The target is a CsbD family protein from Actinomycetota.

Target sequence: MGFTDKAKELANKTADAAQKGAKDARDKGEKLMLQRKLNASAEELGHVVYRQHEGMTGLDDEVNRLVAEMKALQAEIDAIPV

Starting nanobody (VHH) sequence: DVQLVESGGGLVQPGGSLRLSCAYSGSISGINTVDWYRQAPGKERELVAGIRFGDDPSADSTNYADSVKGRFTISRDSAKNTVYLQMNSLKPEDTAVYYCNAFVRRPDGFRHYWGQGTQVTVSS

Co-folded model of the target and the binder:
């Protein structure tokens, strides 16, 4: 193995490591953002259920929408490898 | 923060009508829901009517307590940053201080904001 081949191999490994690190950082940021959205949807659902308990009617569609939103957000979170 | 100011209360005879206004201002882009509550002397505060803001007013969702269905109507005018409670066929049991409440999305979660209230008195 010549000197030029060793230098090329090291440069490629360094570039691959930097690319993976950048991707991992982006994925962690996206996951955090999605978790915040999931938490906000849960808070909104709690408010809707409270209003139902206080005697408001016609809120079932809102409950169903928010549950569906939470399921979709959890699936997006689960799909992120980090 | 969000500021809420109620107005339009007063004295009215049974069977009469009033329109309450809830003017909202401040960091209003996150408003999810505006509710009207009322509290009569010696009673617990009760939820009366609510409006959930859609992307535009045609997508709003309104809900009512059974005791006011068919008599009260909640609506909004987004150009005036105001939610209205039209109260028709008023009864003595509707006498209360009426409060508006905004349920507002913030970066770290939701918050409630309250107005100071407006007195409605239904008496002959």
């Amino acid at each position: 193995m010549g000197f030029t081949d060793k230098a090329k191999e090291l440069a490629n490994k360094t570039a691959d490591a930097a690319q993976k690190g950048a991707k991992d950082a982006r994925d962690k940021g996206e996951k955090l953002m999605l978790q915040r959205k999931l938490n906000a949807s849960a808070e909104e659902l709690g408010h809707v259920v409270y209003r139902q308990h206080e005697g408001m009617t016609g809120l079932d569609d809102e409950v169903n929408r928010l549950v569906a939103e939470m399921k979709a957000l959890q699936a997006e979170i689960d799909a992120i490898p980090v | 923060d969000v500021q809420l100011v109620e107005s339009g209360g007063g004295l009215v005879q049974p069977g009469g009508s009033l329109r309450l206004s809830c003017a909202y201002s401040g960091s209003i882009s996150g408003i999810n829901t505006v509710d009207w509550y009322r509290q009569a002397p010696g009673k617990e505060r009760e939820l009366v009517a609510g409006i959930r803001f859609g992307d535009d007013p045609s997508a709003d969702s309104t809900n009512y307590a059974d005791s006011v269905k068919g008599r009260f109507t909640i609506s909004r005018d987004s150009a005036k940053n105001t939610v209205y409670l039209q109260m028709n066929s008023l009864k003595p049991e509707d006498t209360a201080v009426y409060y508006c409440n905004a349920f507002v999305r913030r970066p770290d979660g939701f918050r409630h904001y309250w107005g100071q209230g407006t007195q409605v008195t239904v008496s002959s």

Every structure and binding outcome here is a prediction drawn from a computed model, with nothing measured.

The first step puts F103P into the binder's CDR3 and is predicted to impair binding severely. Phe103 rests against target Glu44 and His47, whereas the proline variant has no reliably modelled complex. Proline removes the aromatic ring and restricts the backbone, and either could matter. The starting design remains the parent.

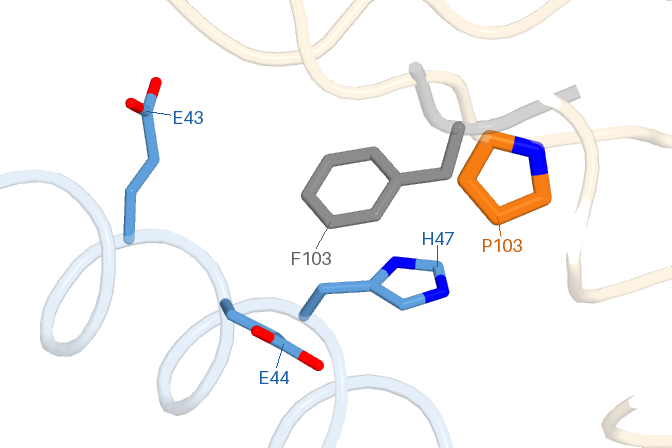
F103P beside target Glu43, Glu44 and His47, with the old side chain gray, the new one orange and target residues blue. The close-ups each come from a single predicted structure, whose polar contacts are dashed; the discussion ignores those that don't recur across predictions.

G50P+R52N+F103L+F110I underperforms badly in silico and is dropped. In the parent, Gly50 grazes target Arg51 and Met56, Arg52 forms a salt bridge with target Glu62, and the two phenylalanines cover target Ala40, Glu43, Glu44 and His47. The variant's placement is uncertain, and no single substitution can be blamed.

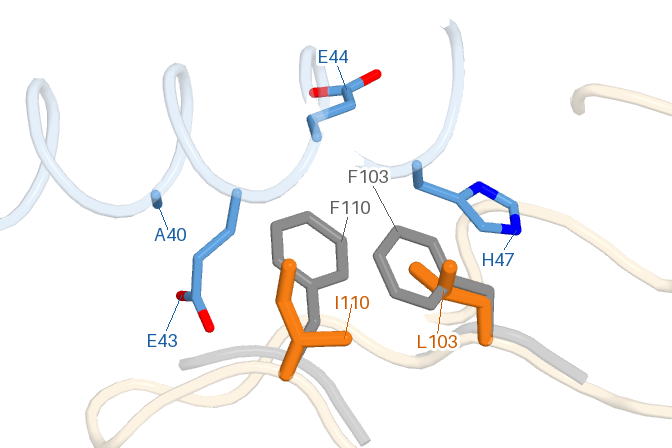
F110I and F103L overlaid on the parent's pose, with target Ala40, Glu43, Glu44 and His47.

N32Y+R52T+G54K+F103Y is predicted to improve binding and becomes the parent. In CDR1, Asn32 only hydrogen-bonds to target Glu44, while the larger Tyr32 lies across Glu44, His47 and Val48 and hydrogen-bonds to Glu62. In CDR2, the salt bridge to target Glu62 passes from Arg52 to Lys54. Tyr103 keeps the contact with target His47 but loses Glu44.

Elsewhere, binder Thr33 gains a hydrogen bond to target His47 and packing against Arg51, and binder Tyr64 forms a backbone hydrogen bond with target Thr57. The substitutions arrive together, so the gain belongs to the set.

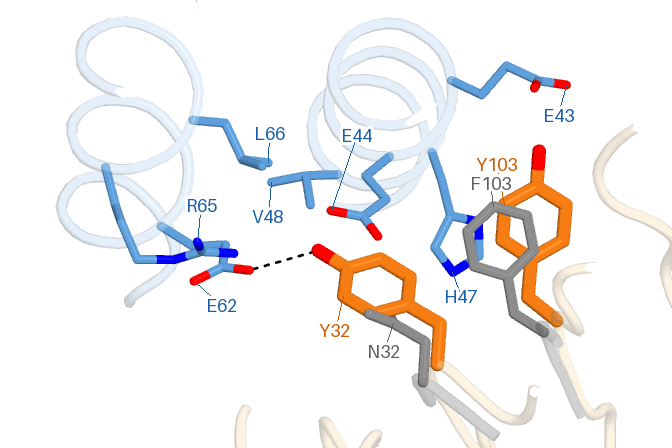
N32Y and F103Y with target Glu43, Glu44, His47, Val48 and Glu62.

Y32K underperforms the new parent in silico. Lysine only brushes target Glu44, giving up the tyrosine's packing and hydrogen bond, and binder Phe110 also loses its packing against Glu44. Even among glutamates, a positive charge seems a poor trade for the ring, and Tyr32 stays.

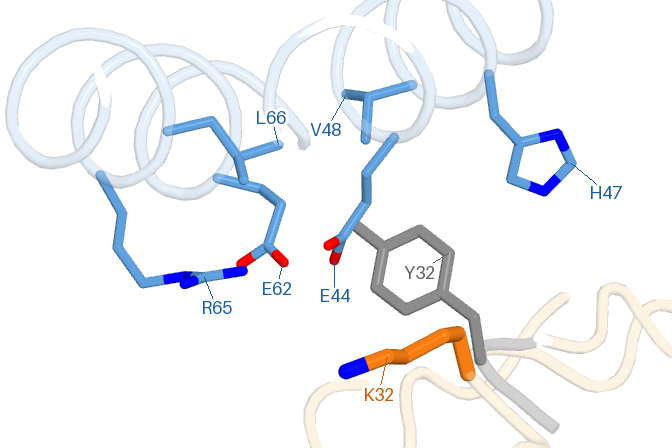
Y32K with target Glu44, His47, Val48 and Glu62.

With D35Q in CDR1, predicted binding is sharply impaired, so the parent stands. Asp35 forms a salt bridge with target Arg51, and the variant yields no dependable complex. Glutamine is longer and neutral, suggesting that charge or fit matters here.

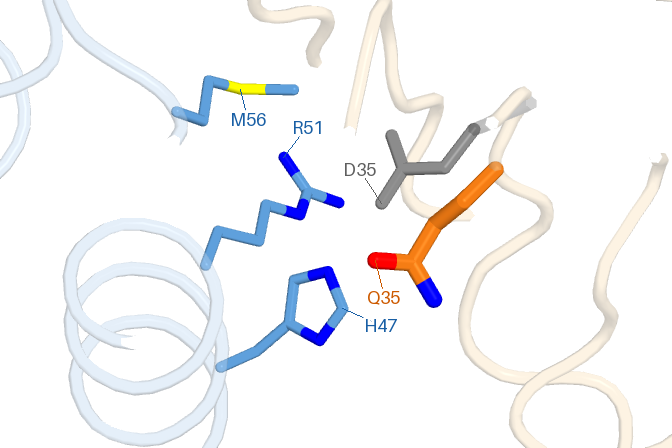
D35Q near target His47, Arg51 and Met56.

The next step, R105E in CDR3, outperforms the parent in silico and is carried forward. Arg105 only skims target Arg36 and Ala40, and Glu105 skims Ala40, so direct contacts explain little. Removing a positive charge near target Arg36 may ease repulsion.

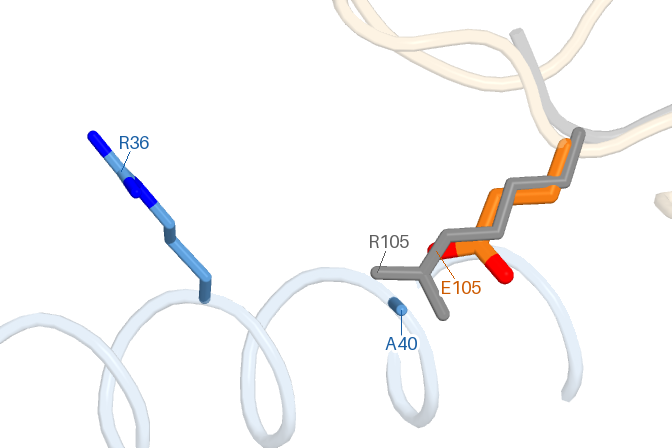
R105E beside target Arg36 and Ala40.

D35T is predicted to impair binding greatly and is discarded. Threonine is compact and polar but cannot reproduce the salt bridge to target Arg51, and no convincing complex emerges. As with glutamine, the missing charge is the likely cause.

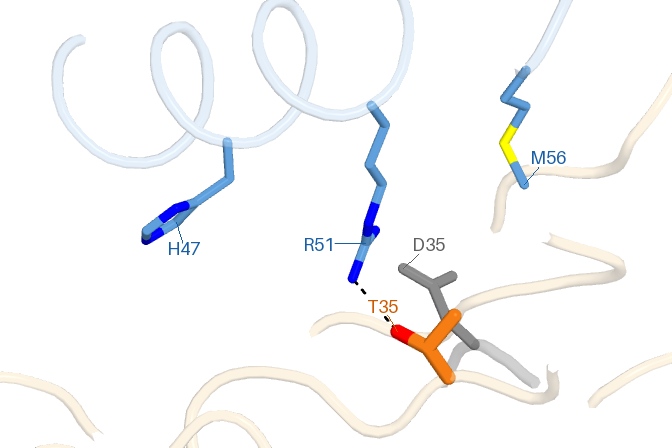
D35T near target His47, Arg51 and Met56.

F110H, in CDR3, improves predicted binding and joins the parent. Histidine preserves the phenylalanine's packing against target Ala40, Glu43 and Glu44, along with the backbone hydrogen bond to Glu43. It also adds hydrogen bonds to both glutamates. A flat ring that can donate hydrogen bonds plausibly suits this acidic patch better than a nonpolar one.

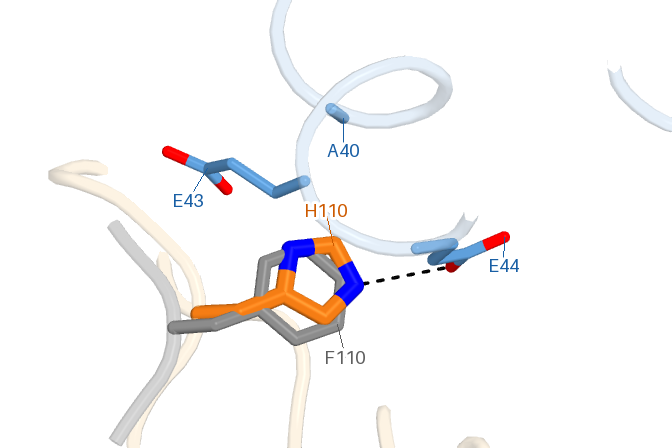
F110H with target Ala40, Glu43 and Glu44.

At the same position, H110R underperforms by a wide margin in silico, so His110 stays. Arginine might seem a natural partner for target Glu43 and Glu44, yet the variant cannot be placed reliably. Since phenylalanine and histidine both fit, ring shape probably counts for more than positive charge.

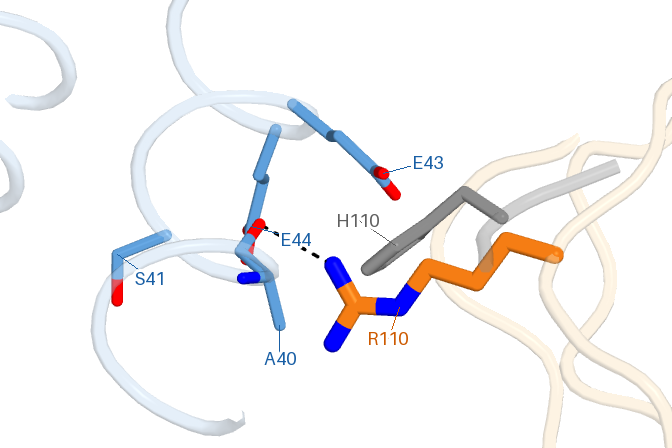
H110R with target Ala40, Ser41, Glu43 and Glu44.

Y32A+D35Y+T52V+G109T is predicted to impair binding heavily and is not kept. It removes both the Tyr32 ring and the charge that pairs with target Arg51, while Thr52 and Gly109 have only marginal contacts to lose. Earlier steps make the first two substitutions suspects, but the complex is uncertain and the effects cannot be separated.

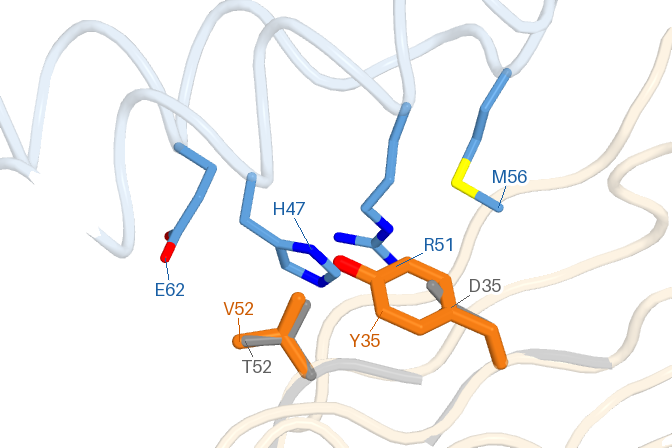
D35Y and T52V overlaid on the parent's pose, with target His47, Arg51, Met56 and Glu62.

Y32H strongly underperforms in silico, leaving the parent unchanged. There is no trustworthy complex to inspect, but histidine may be too short to cover target Glu44, His47 and Val48 while also reaching Glu62, as tyrosine does. An aromatic ring alone is apparently insufficient.

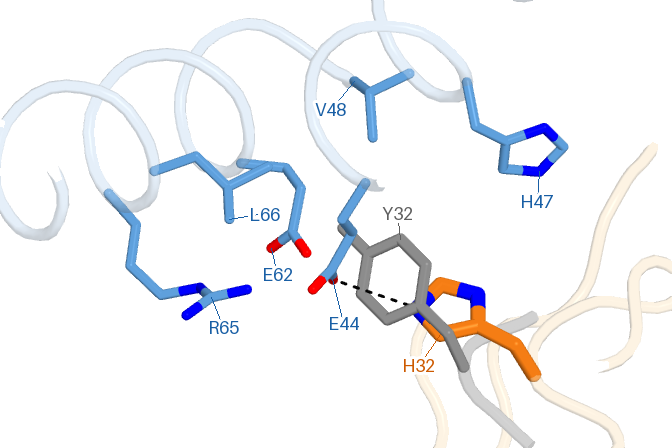
Y32H with target Glu44, His47, Val48 and Glu62.

I51V, in CDR2, leaves predicted binding about the same and is not adopted. Both side chains make only glancing contact with target Arg51, so trimming a methyl group presumably changes little at the interface.

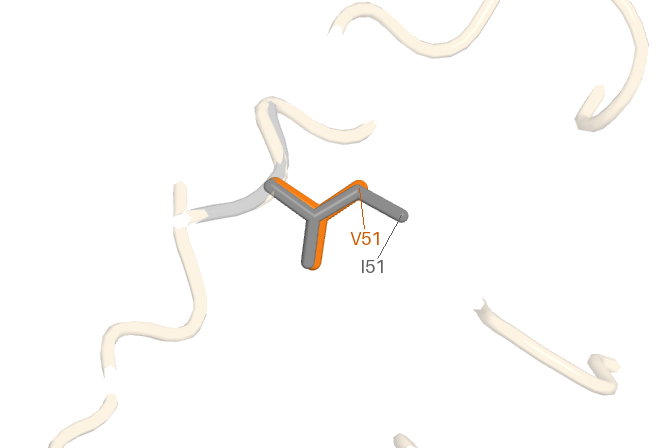
I51V, with no target residue close enough to be drawn.

For G109L in CDR3, the prediction is greatly impaired binding, and glycine is retained. Gly109 hardly meets target Glu43, so lost contacts do not explain why the variant lacks a credible complex. The loop may need glycine's flexibility or small size to position neighbouring His110.

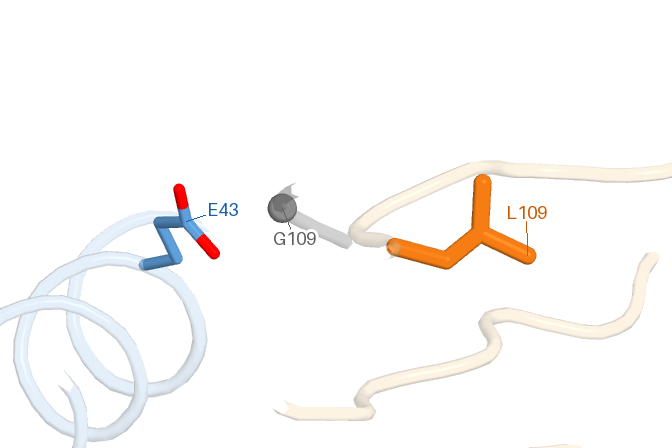
G109L overlaid on the parent's pose, near target Glu43.

D35H underperforms severely in silico and is set aside. Histidine offers no negative charge to target Arg51, and the binding arrangement is again unresolved. Glutamine, threonine and histidine differ in size and shape yet fare alike, which points to the salt bridge.

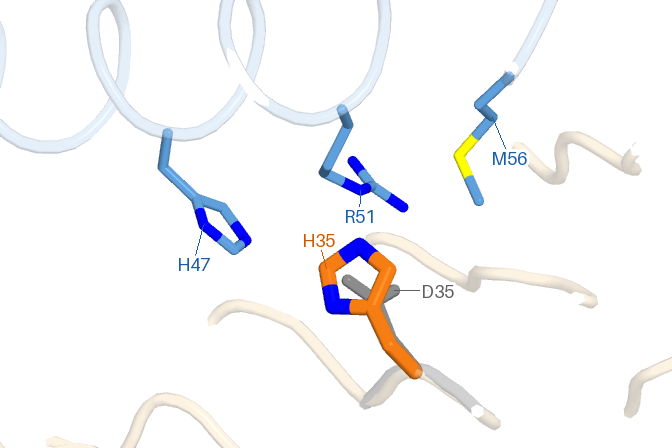
D35H overlaid on the parent's pose, with target His47, Arg51 and Met56.

Y103V is predicted to impair binding drastically, so Tyr103 stays. Its ring leans on target His47, which a short, branched valine probably cannot cover. As with proline here, the model settles on no reliable complex.

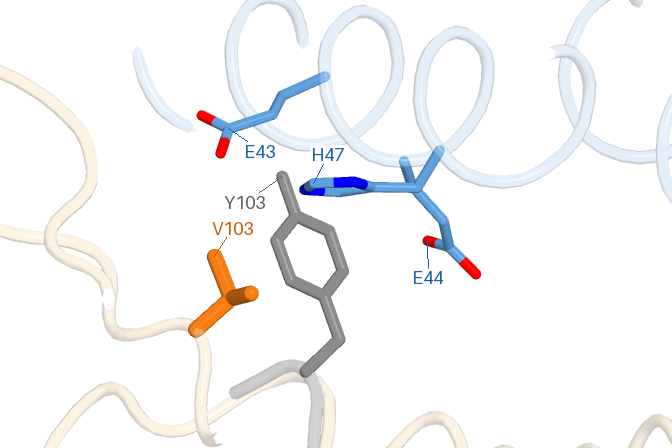
Y103V beside target Glu43, Glu44 and His47.

T33E, in CDR1, underperforms by a large margin in silico and is rejected. Locally it looks attractive: glutamate keeps the hydrogen bond to target His47 and the packing against Arg51, and adds a salt bridge to that arginine. However, binder Asn63 loses its hydrogen bonds to the backbone of target Thr57 and Gly58. The longer side chain may shift the binder, gaining one interaction at the expense of its hold on the target's loop.

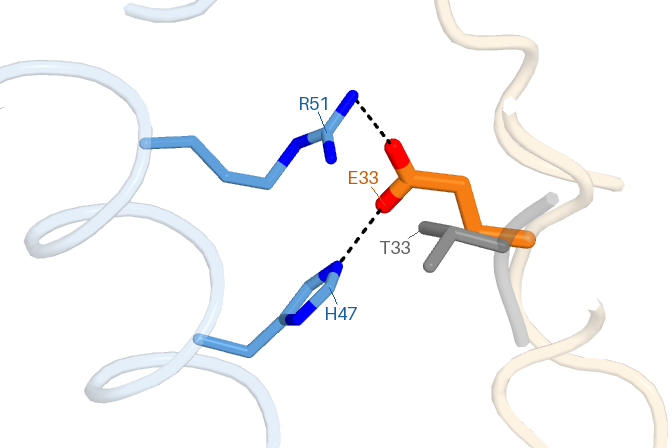
T33E with target His47 and Arg51.

K54R makes no appreciable difference to predicted binding, and the parent keeps lysine. Either residue forms a salt bridge with target Glu62 while sitting near the like charge of target Arg65. Arginine adds packing against Arg65, with no evident benefit.

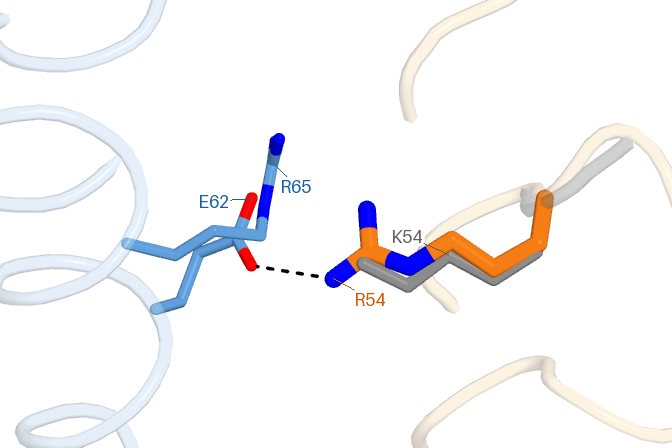
K54R beside target Glu62 and Arg65.

Y103F performs on a par with the parent in silico, so tyrosine remains. Both rings sit against target His47. Taken with the proline and valine results, this suggests that the ring matters and the hydroxyl is dispensable.

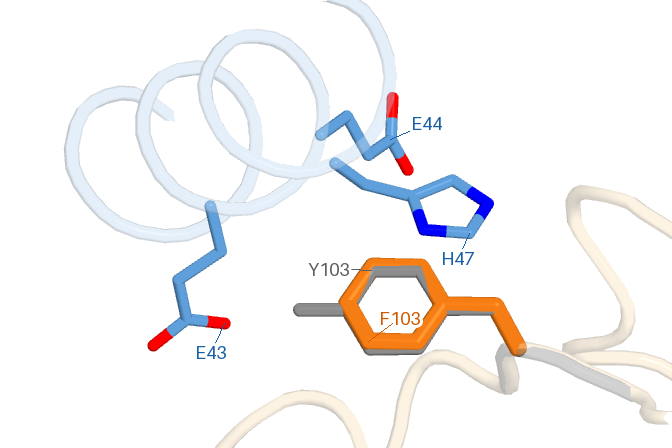
Y103F beside target Glu43, Glu44 and His47.

The best design overall carries N32Y+R52T+G54K+F103Y+R105E+F110H. It has a confidently modelled interface and is predicted to bind far better than the starting nanobody.

Final sequence: DVQLVESGGGLVQPGGSLRLSCAYSGSISGIYTVDWYRQAPGKERELVAGITFKDDPSADSTNYADSVKGRFTISRDSAKNTVYLQMNSLKPEDTAVYYCNAYVERPDGHRHYWGQGTQVTVSS

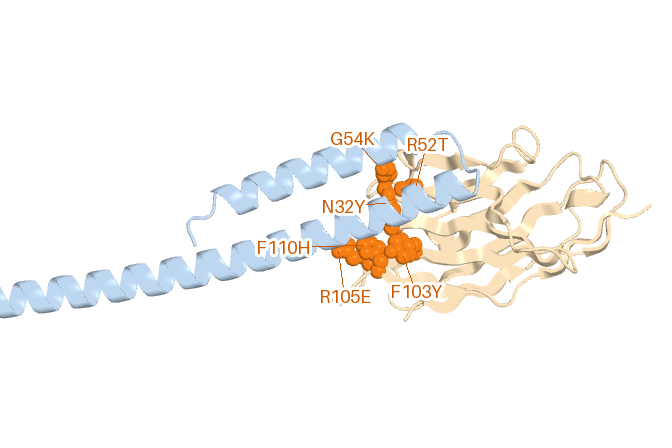
The whole final complex, with the target pale blue, the binder pale orange and side chains that differ from the start as orange spheres.

Against this target, the predictions favor rings along the helix from Ala40 to Val48. On the binder, that means tyrosine at 32, tyrosine or phenylalanine at 103, and histidine at 110, where it combines packing with hydrogen bonds to target Glu43 and Glu44. They also favor aspartate at 35 facing target Arg51, with a small threonine at 33. Lysine and arginine serve equally at 54 opposite target Glu62. Glutamate is preferred to arginine at 105, although it ends up near the like charge of target Glu44.

The binder's framework contributes contacts that appear worth preserving. Leu47 lies against target Arg51, Glu54 and Met56, while binder Asn63, Tyr64 and Lys69 hydrogen-bond to the target's loop around Thr57.

The predictions disfavor replacing binder Asp35 or Tyr32, losing the rings at 103 or 110, and putting a bulky residue at 109. They also argue against adding a charge simply because an opposite one is nearby: lysine at 32, glutamate at 33 and arginine at 110 all look complementary, and all are predicted to impair binding.